Q: What chemical problem does this site pose for a binder?

A: The target is a dinitrogenase iron-molybdenum cofactor biosynthesis domain-containing protein from Anaerotignum, possibly just one domain of it. The site spans helix, strands and loops, mixing hydrophobic side chains with many acidic ones and a few basic ones. A binder has to cover the greasy parts without stranding a charge away from water. All the structures and binding effects discussed here are computed, and none is measured.

Q: Here is the target: MRLALLGGFLVRVAIPTRDGRIESVFSRAEEFTIYDVEIELVKSKVTAPLGGRELGSFLMEEAINVVICGKIRSGTRNIMRVKRVELLYGVTGNADDIMIRYLSGERLGNVDENAFWSNDGEGLE

And here is the starting design, a 69-residue minibinder: SNVEIEWLKVVHRDEDGRIEKSVLAAKVRDLRTGEEYLMLLREFPGDYTPEEAREVRRAARERIRRLLQ

Modelled complex:
Amino acid sequence: MRLALLGGFLVRVAIPTRDGRIESVFSRAEEFTIYDVEIELVKSKVTAPLGGRELGSFLMEEAINVVICGKIRSGTRNIMRVKRVELLYGVTGNADDIMIRYLSGERLGNVDENAFWSNDGEGLE
Amino acid sequence: SNVEIEWLKVVHRDEDGRIEKSVLAAKVRDLRTGEEYLMLLREFPGDYTPEEAREVRRAARERIRRLLQ
């Protein structure tokens, strides 16, 4: 559920990045840029990688609601589904620009709100 | 004063490469805390003009200073 669209609930978006751009392969990310979305202002911070945490724990502990990324394997996509994290994948470019497009209502990449079993060909490096 | 502003332009293009929508935004750094913010300032049909951008940026500077004061 996208609570940010319901009048100012905090939504946290995570983008795996390198030098301000989306890391093209999710598993190779050495940092995440995390965006706290509110009505008028999006606060951003860059954080260390998972820090030894499993992905599911990271998503829960940082309260991530949305992940926007490049290539990602189906197994990792399933973690997003199980944790009820919205996933937009196959996206490239500057992270801040991507966030502006997201906030303006543009549909980005491939949306995986109800992940199903799928062929694994797009998620491979 | 205590704020650094970087203006951003993001465009959505149609299949012919024409700008269908443009978005003027700001990346704002609070120099006291080092915290960074993004603000979506204005969406325009087509490509916005320099005059339109100038007016939006002027208003935005006042708003940003109030919000981060």

Each step alters the binder and is compared with the reference, the best design so far. The opening step combines D14N, in a loop, with R66Q, in the helix. What happens?

A: The starting design has no reliable pose, so neither old residue has contacts to describe. The pair ranks better and becomes the reference. Neither Asn14 nor Gln66 touches the target steadily, so contacts don't explain the gain, and the swaps can't be credited separately.

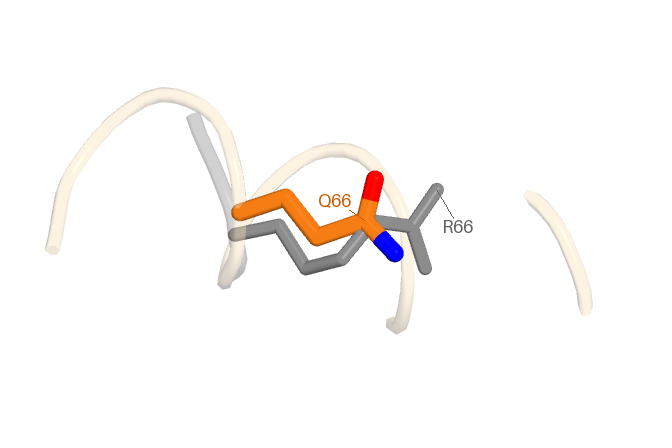
R66Q, with no target residue near enough to draw; close-ups show the old side chain in gray, the new one in orange and target residues in blue. The close-ups each come from a single predicted structure, whose polar contacts are dashed; the text follows the consensus of the predictions, so the two can differ.

Q: What about Y37F, in the binder's third strand?

A: Tyr37 lies against the target's Leu41, Val42 and Lys43. With phenylalanine, predicted affinity is much lower, and the binder has no dependable placement. Only a hydroxyl is removed, which suggests that this group matters, although no hydrogen bond from it to the target is evident.

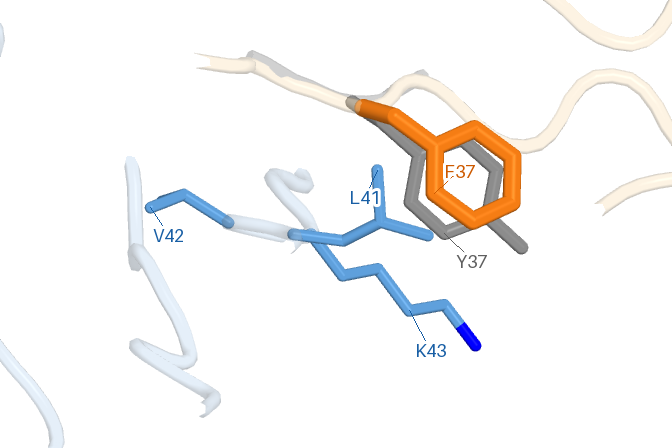
Y37F laid onto the earlier pose, beside target Leu41, Val42 and Lys43.

Q: And Y37F together with L38I?

A: Next to Tyr37, binder Leu38 rests on target Tyr35, Asp96 and Ile100, and its backbone hydrogen-bonds to that of Val42. This variant comes out far behind in the prediction, with no settled pose. Y37F does as much alone, so the effect of isoleucine is unknown.

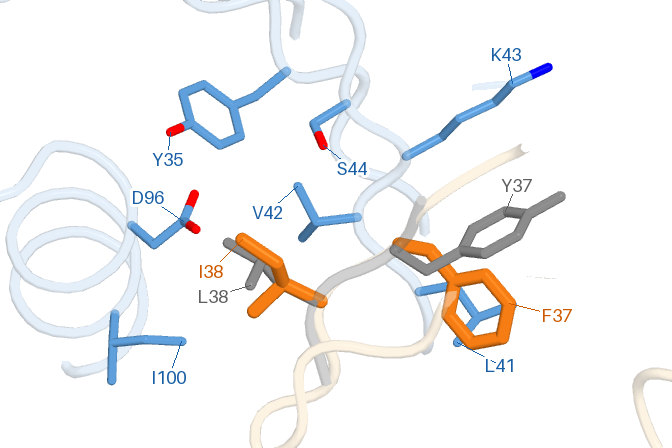
L38I and Y37F laid onto the earlier pose, with target Tyr35, Leu41, Val42, Lys43, Asp96 and Ile100.

Q: How does K21N fare, in the second strand?

A: Lys21 donates a hydrogen bond to the backbone of target Ser104. The swap is expected to reduce affinity, and the pose becomes uncertain. Asparagine is shorter and neutral, so it probably cannot stand in for an amine at the end of a long chain.

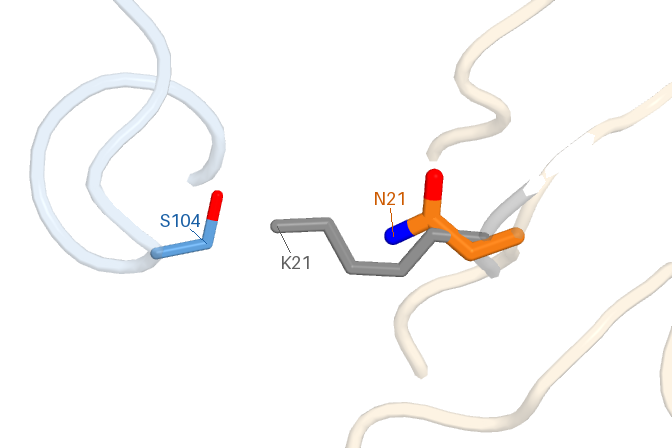
K21N near target Ser104.

Q: What does E35D do in the third strand?

A: Glu35 leans on target Lys43 and forms a salt bridge with it. The aspartate version is more likely to bind, by the model, and becomes the reference. Asp35 keeps the same contacts. A shorter acid may give up less flexibility to make the bridge, but that is only an inference.

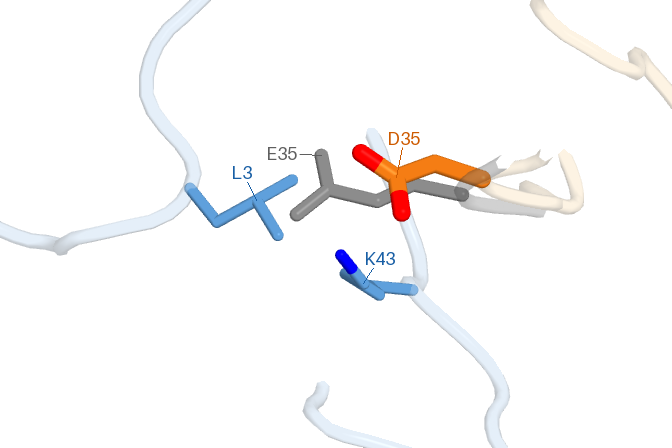
E35D with target Lys43 and Leu3.

Q: Suppose the swap is Y37K?

A: Tyr37 still covers the target stretch from Leu41 to Lys43. Lysine ranks far worse and leaves no credible pose. It removes the ring and brings a positive charge near the target's own lysine. Since phenylalanine also falls behind, the position seems to need both the ring and the hydroxyl.

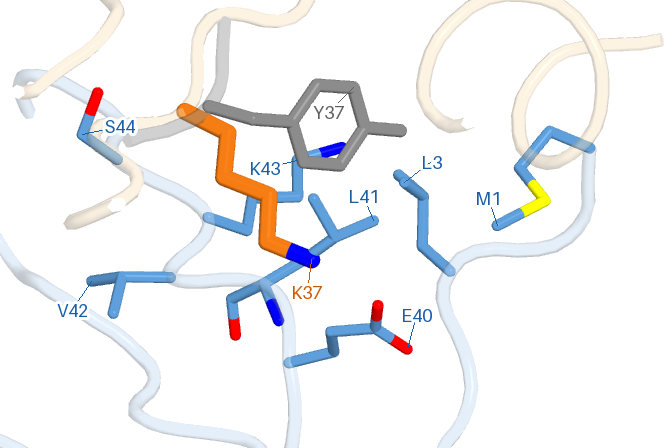
Y37K laid onto the earlier pose, near target Glu40, Leu41, Val42 and Lys43.

Q: And L40I, farther along that strand?

A: Leu40 sits against Leu103 and Ser104 in the target's helix. The swap is expected to reduce affinity sharply. Ile40 touches the same residues, so no lost partner explains the drop. Isoleucine branches closer to the backbone and may fit the surface less snugly.

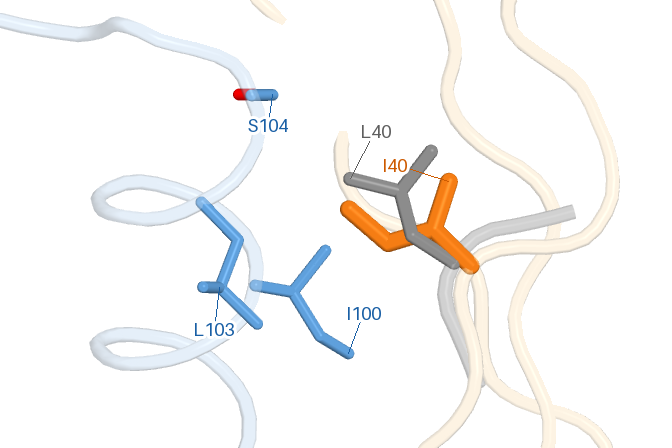
L40I beside target Ile100, Leu103 and Ser104.

Q: What follows from E43D, also in the third strand?

A: Glu43 is in contact with target Ser104. With aspartate, the design comes out far behind in the prediction. Asp43 only grazes the serine, the binder shifts, and its Lys27 loses contact with target Asp96. The charge is unchanged, so the shorter reach is the likely cause.

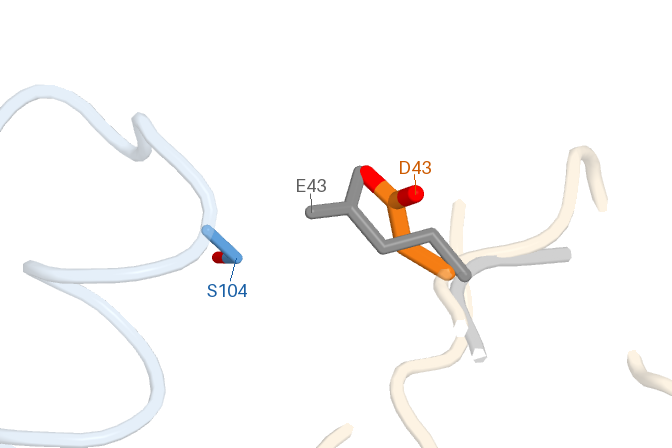
E43D next to target Ser104.

Q: How about V23Q, in the second strand?

A: Val23 makes a hydrophobic contact with target Ile100. Glutamine leaves the design much less likely to bind, by the model, and no clear pose emerges. A longer, polar side chain presumably fits poorly against isoleucine, which offers its amide no hydrogen bonds.

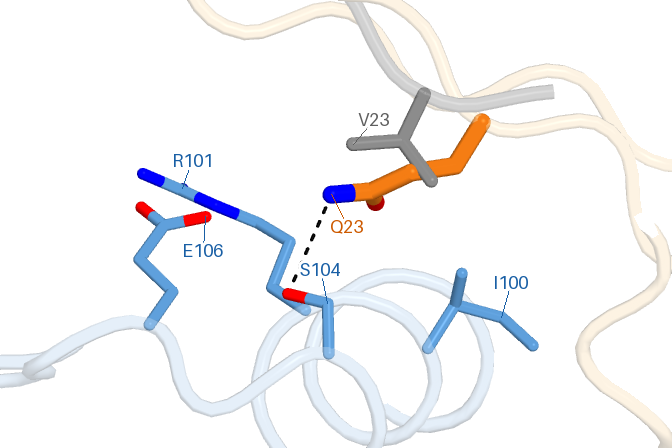
V23Q with target Ile100, Arg101, Ser104 and Glu106.

Q: What is the result of E36S, in the third strand?

A: Glu36 pairs with target Ser44 through a backbone hydrogen bond. The serine variant ranks worse. That bond survives, though the pose moves. The contacts offer little explanation; perhaps the glutamate side chain helps hold the binder's own strand in position.

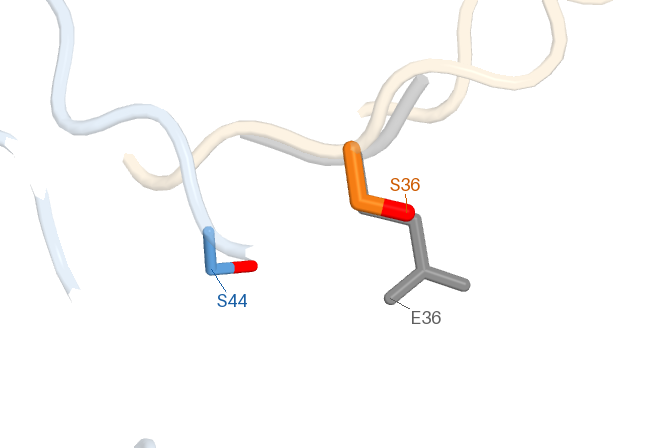
E36S beside target Ser44.

Q: And Y37F on the present reference, which carries Asp35?

A: Tyr37 has the same target neighbours, Leu41, Val42 and Lys43. Predicted affinity is again much lower, with no trustworthy pose. The apparent need for the hydroxyl holds with either acid at binder position 35.

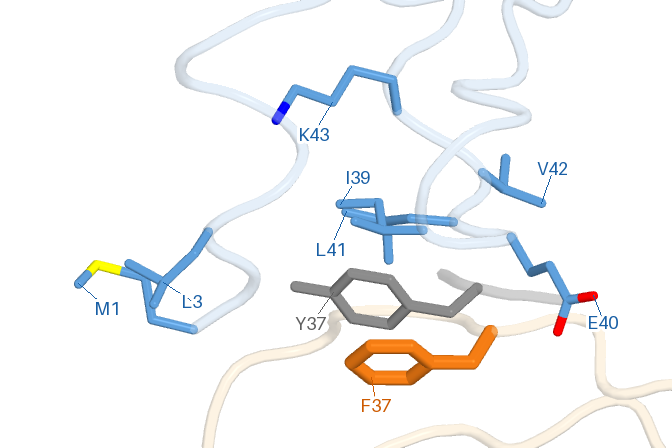
Y37F with target residues including Glu40, Leu41, Val42 and Lys43.

Q: What does L40Q bring?

A: Leu40 is the binder residue lying on target Leu103 and Ser104. Glutamine ranks far worse, and the binder no longer finds a definite position. Taken with the isoleucine result, this suggests that the spot requires leucine's particular shape as well as its nonpolar surface.

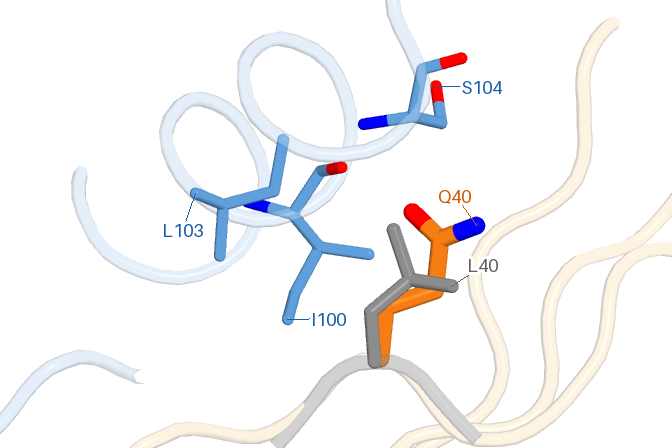
L40Q near target Ile100, Leu103 and Ser104.

Q: Take K21R and L67A together. How do they do?

A: Lys21 hydrogen-bonds to the backbone of target Ser104, while Leu67, in the binder's helix, nestles against target Glu40 and Leu41. The pair is expected to reduce affinity greatly, and the pose is unresolved. Alanine gives up hydrophobic bulk and arginine changes the hydrogen-bonding geometry; either could be responsible.

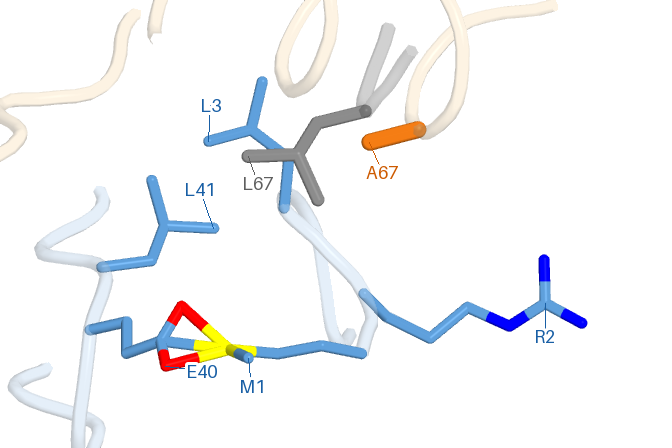
L67A with target residues including Glu40 and Leu41.

Q: What about L38M?

A: In this reference, Leu38 touches target Tyr35 and Asp96 and pairs its backbone with Val42. Methionine comes out far behind in the prediction, without a reliable pose. It is hydrophobic too, but longer and more flexible, so leucine's compact, branched shape probably matters here.

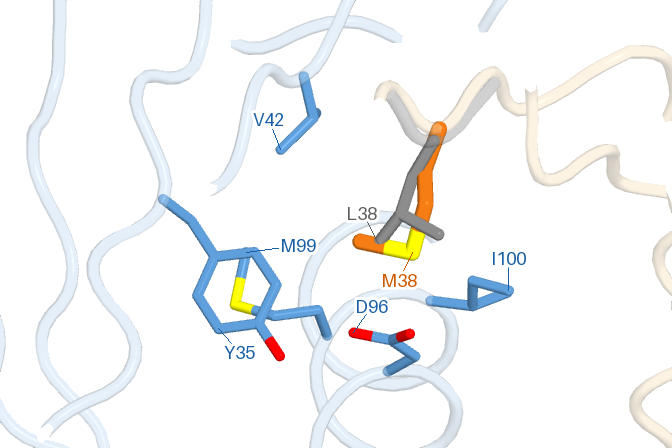
L38M among target Tyr35, Val42, Asp96, Met99 and Ile100.

Q: And D35W combined with M39W?

A: Asp35 holds the salt bridge to target Lys43, and Met39, on the same binder strand, lies against target Leu41. The double swap is much less likely to bind, by the model, and has no convincing placement. Losing the acid or crowding the strand with large rings could account for this, but the effects can't be separated.

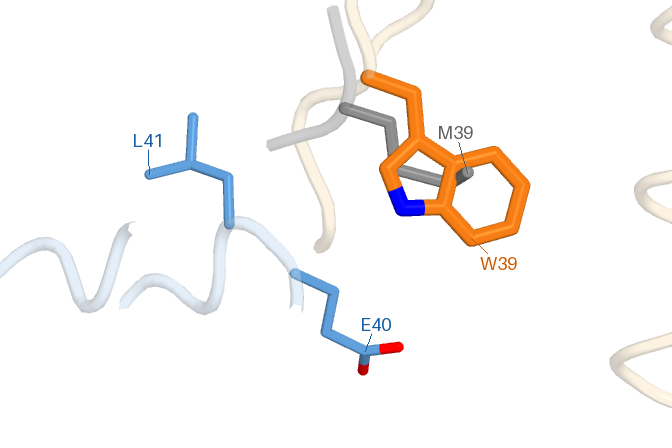
M39W beside target Glu40 and Leu41.

Q: What happens with L38R plus E43H?

A: Leu38 contacts target Tyr35, Val42 and Asp96, and Glu43 reaches target Ser104. Predicted affinity is far lower, and the docking is uncertain. Arginine puts a charge in a largely hydrophobic spot, while histidine replaces a flexible acid with a ring. Other swaps at each position also fall behind, so both are suspect.

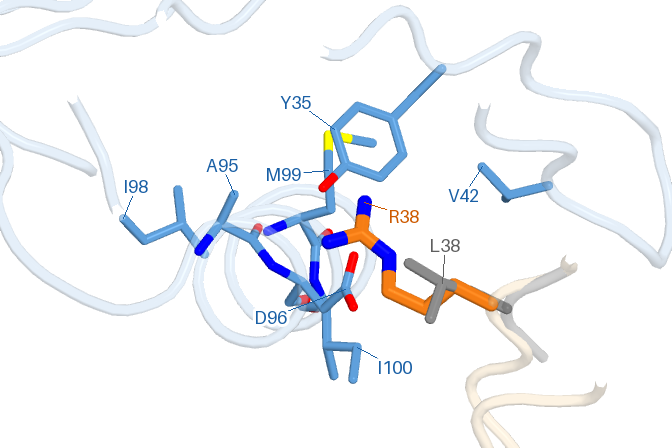
L38R laid onto the earlier pose, with target Tyr35, Val42, Asp96, Met99 and Ile100.

Q: How does H12R fare, in the first strand?

A: His12 only brushes target Glu106. The swap is expected to enhance affinity, and this design becomes the reference. Arg12 forms a salt bridge with target Glu113 and lies against Phe116 and Trp117, while binder Glu15 also gains contact with Phe116. In exchange, binder Val10 loses target Asp97 and Arg101, and binder Lys27 loses its packing against Asp96. Arginine probably suits the spot because it can reach an acid while laying its long side chain along aromatic rings.

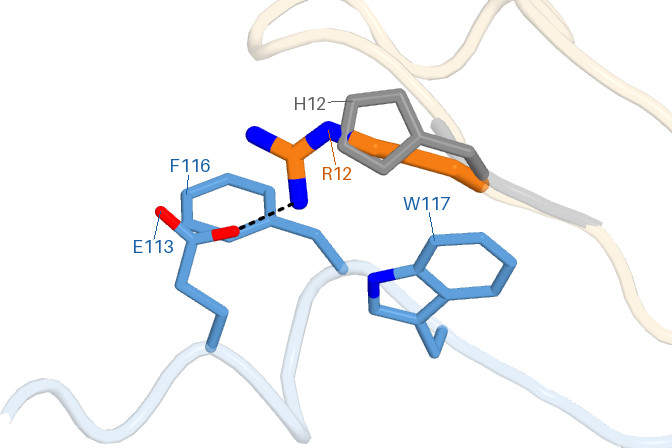
H12R, with the old binder laid onto the new pose, beside target Glu113, Phe116 and Trp117.

Q: What about E6Y, on the same strand?

A: Glu6 rests on target Leu124. The tyrosine variant ranks far worse and yields no firm pose. An aromatic ring might seem a natural partner for leucine, so this contact doesn't explain the loss. The ring may be too bulky there, or the glutamate may support the binder's fold.

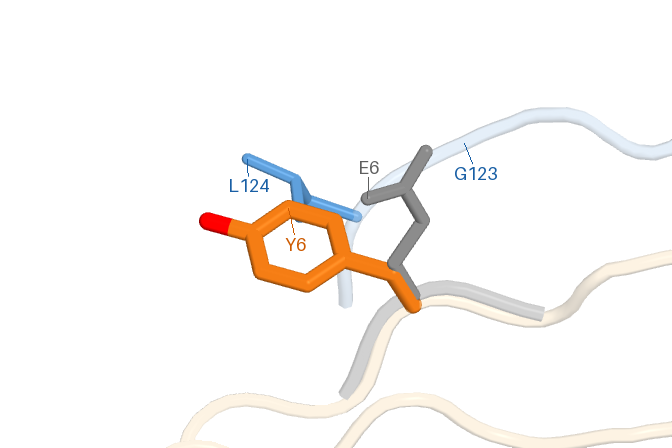
E6Y laid onto the earlier pose, near target Gly123 and Leu124.

Q: And K9W?

A: Lys9 lies against target Asp120, and their backbones share a hydrogen bond. Tryptophan comes out behind in the prediction. Trp9 keeps those contacts and adds target Gly121. Elsewhere, binder Val23 gains target Ser104 and binder Lys27 regains its packing on Asp96, but binder Leu40 loses Ser104. The added contacts may not make up for removing a positive charge beside an acidic loop.

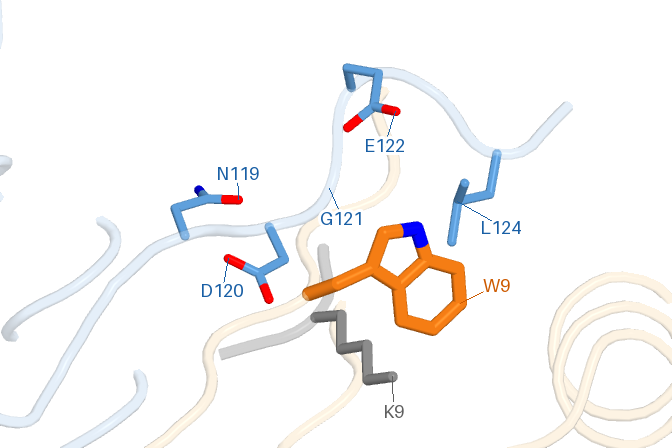
K9W with target Asn119, Asp120, Gly121, Glu122 and Leu124.

Q: Which design is best overall?

A: The one carrying D14N, R66Q, E35D and H12R. It ranks far better than the start, and its interface is predicted with confidence.

Its sequence is: SNVEIEWLKVVRRNEDGRIEKSVLAAKVRDLRTGDEYLMLLREFPGDYTPEEAREVRRAARERIRQLLQ

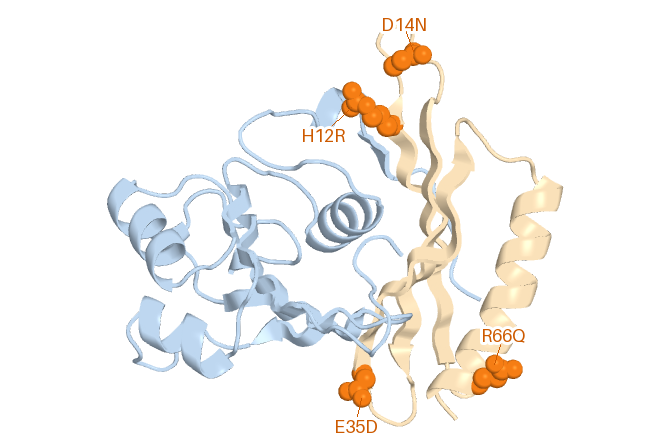
The final complex, with the target in pale blue, the binder in pale orange and the side chains that differ from the start as orange spheres.

Q: So what does this target want from a binder?

A: The predictions favor backbone pairing at two places. The binder's first strand, through Ile5, Trp7, Lys9, Val11 and Arg13, runs along the target's tail from Glu125 back to Phe116. Its third strand, through Glu36 and Leu38, pairs with target Ser44 and Val42.

They also favor closely fitted hydrophobic side chains: binder Val23 on target Ile100, Leu38 against target Tyr35, and Leu40 on target Leu103. Binder position 37 does best as tyrosine, over target Leu41 to Lys43.

Among the polar positions, the model prefers arginine at binder position 12 for target Glu113 and the nearby rings, and aspartate at 35 for target Lys43. It favors keeping Lys21 and Glu43 to reach target Ser104, and Lys9 beside target Asp120. Binder Lys27, Arg13, Arg61 and Arg63 add modelled salt bridges to target Asp96, Asp120, Glu125 and Glu40 respectively, though no step tests them.

The predictions argue against polar side chains at binder positions 23 and 40, large aromatics at 6 and 9, and shorter side chains at 21, 36 and 43. Even conservative swaps at 37, 38 and 40 are expected to cost a great deal of affinity.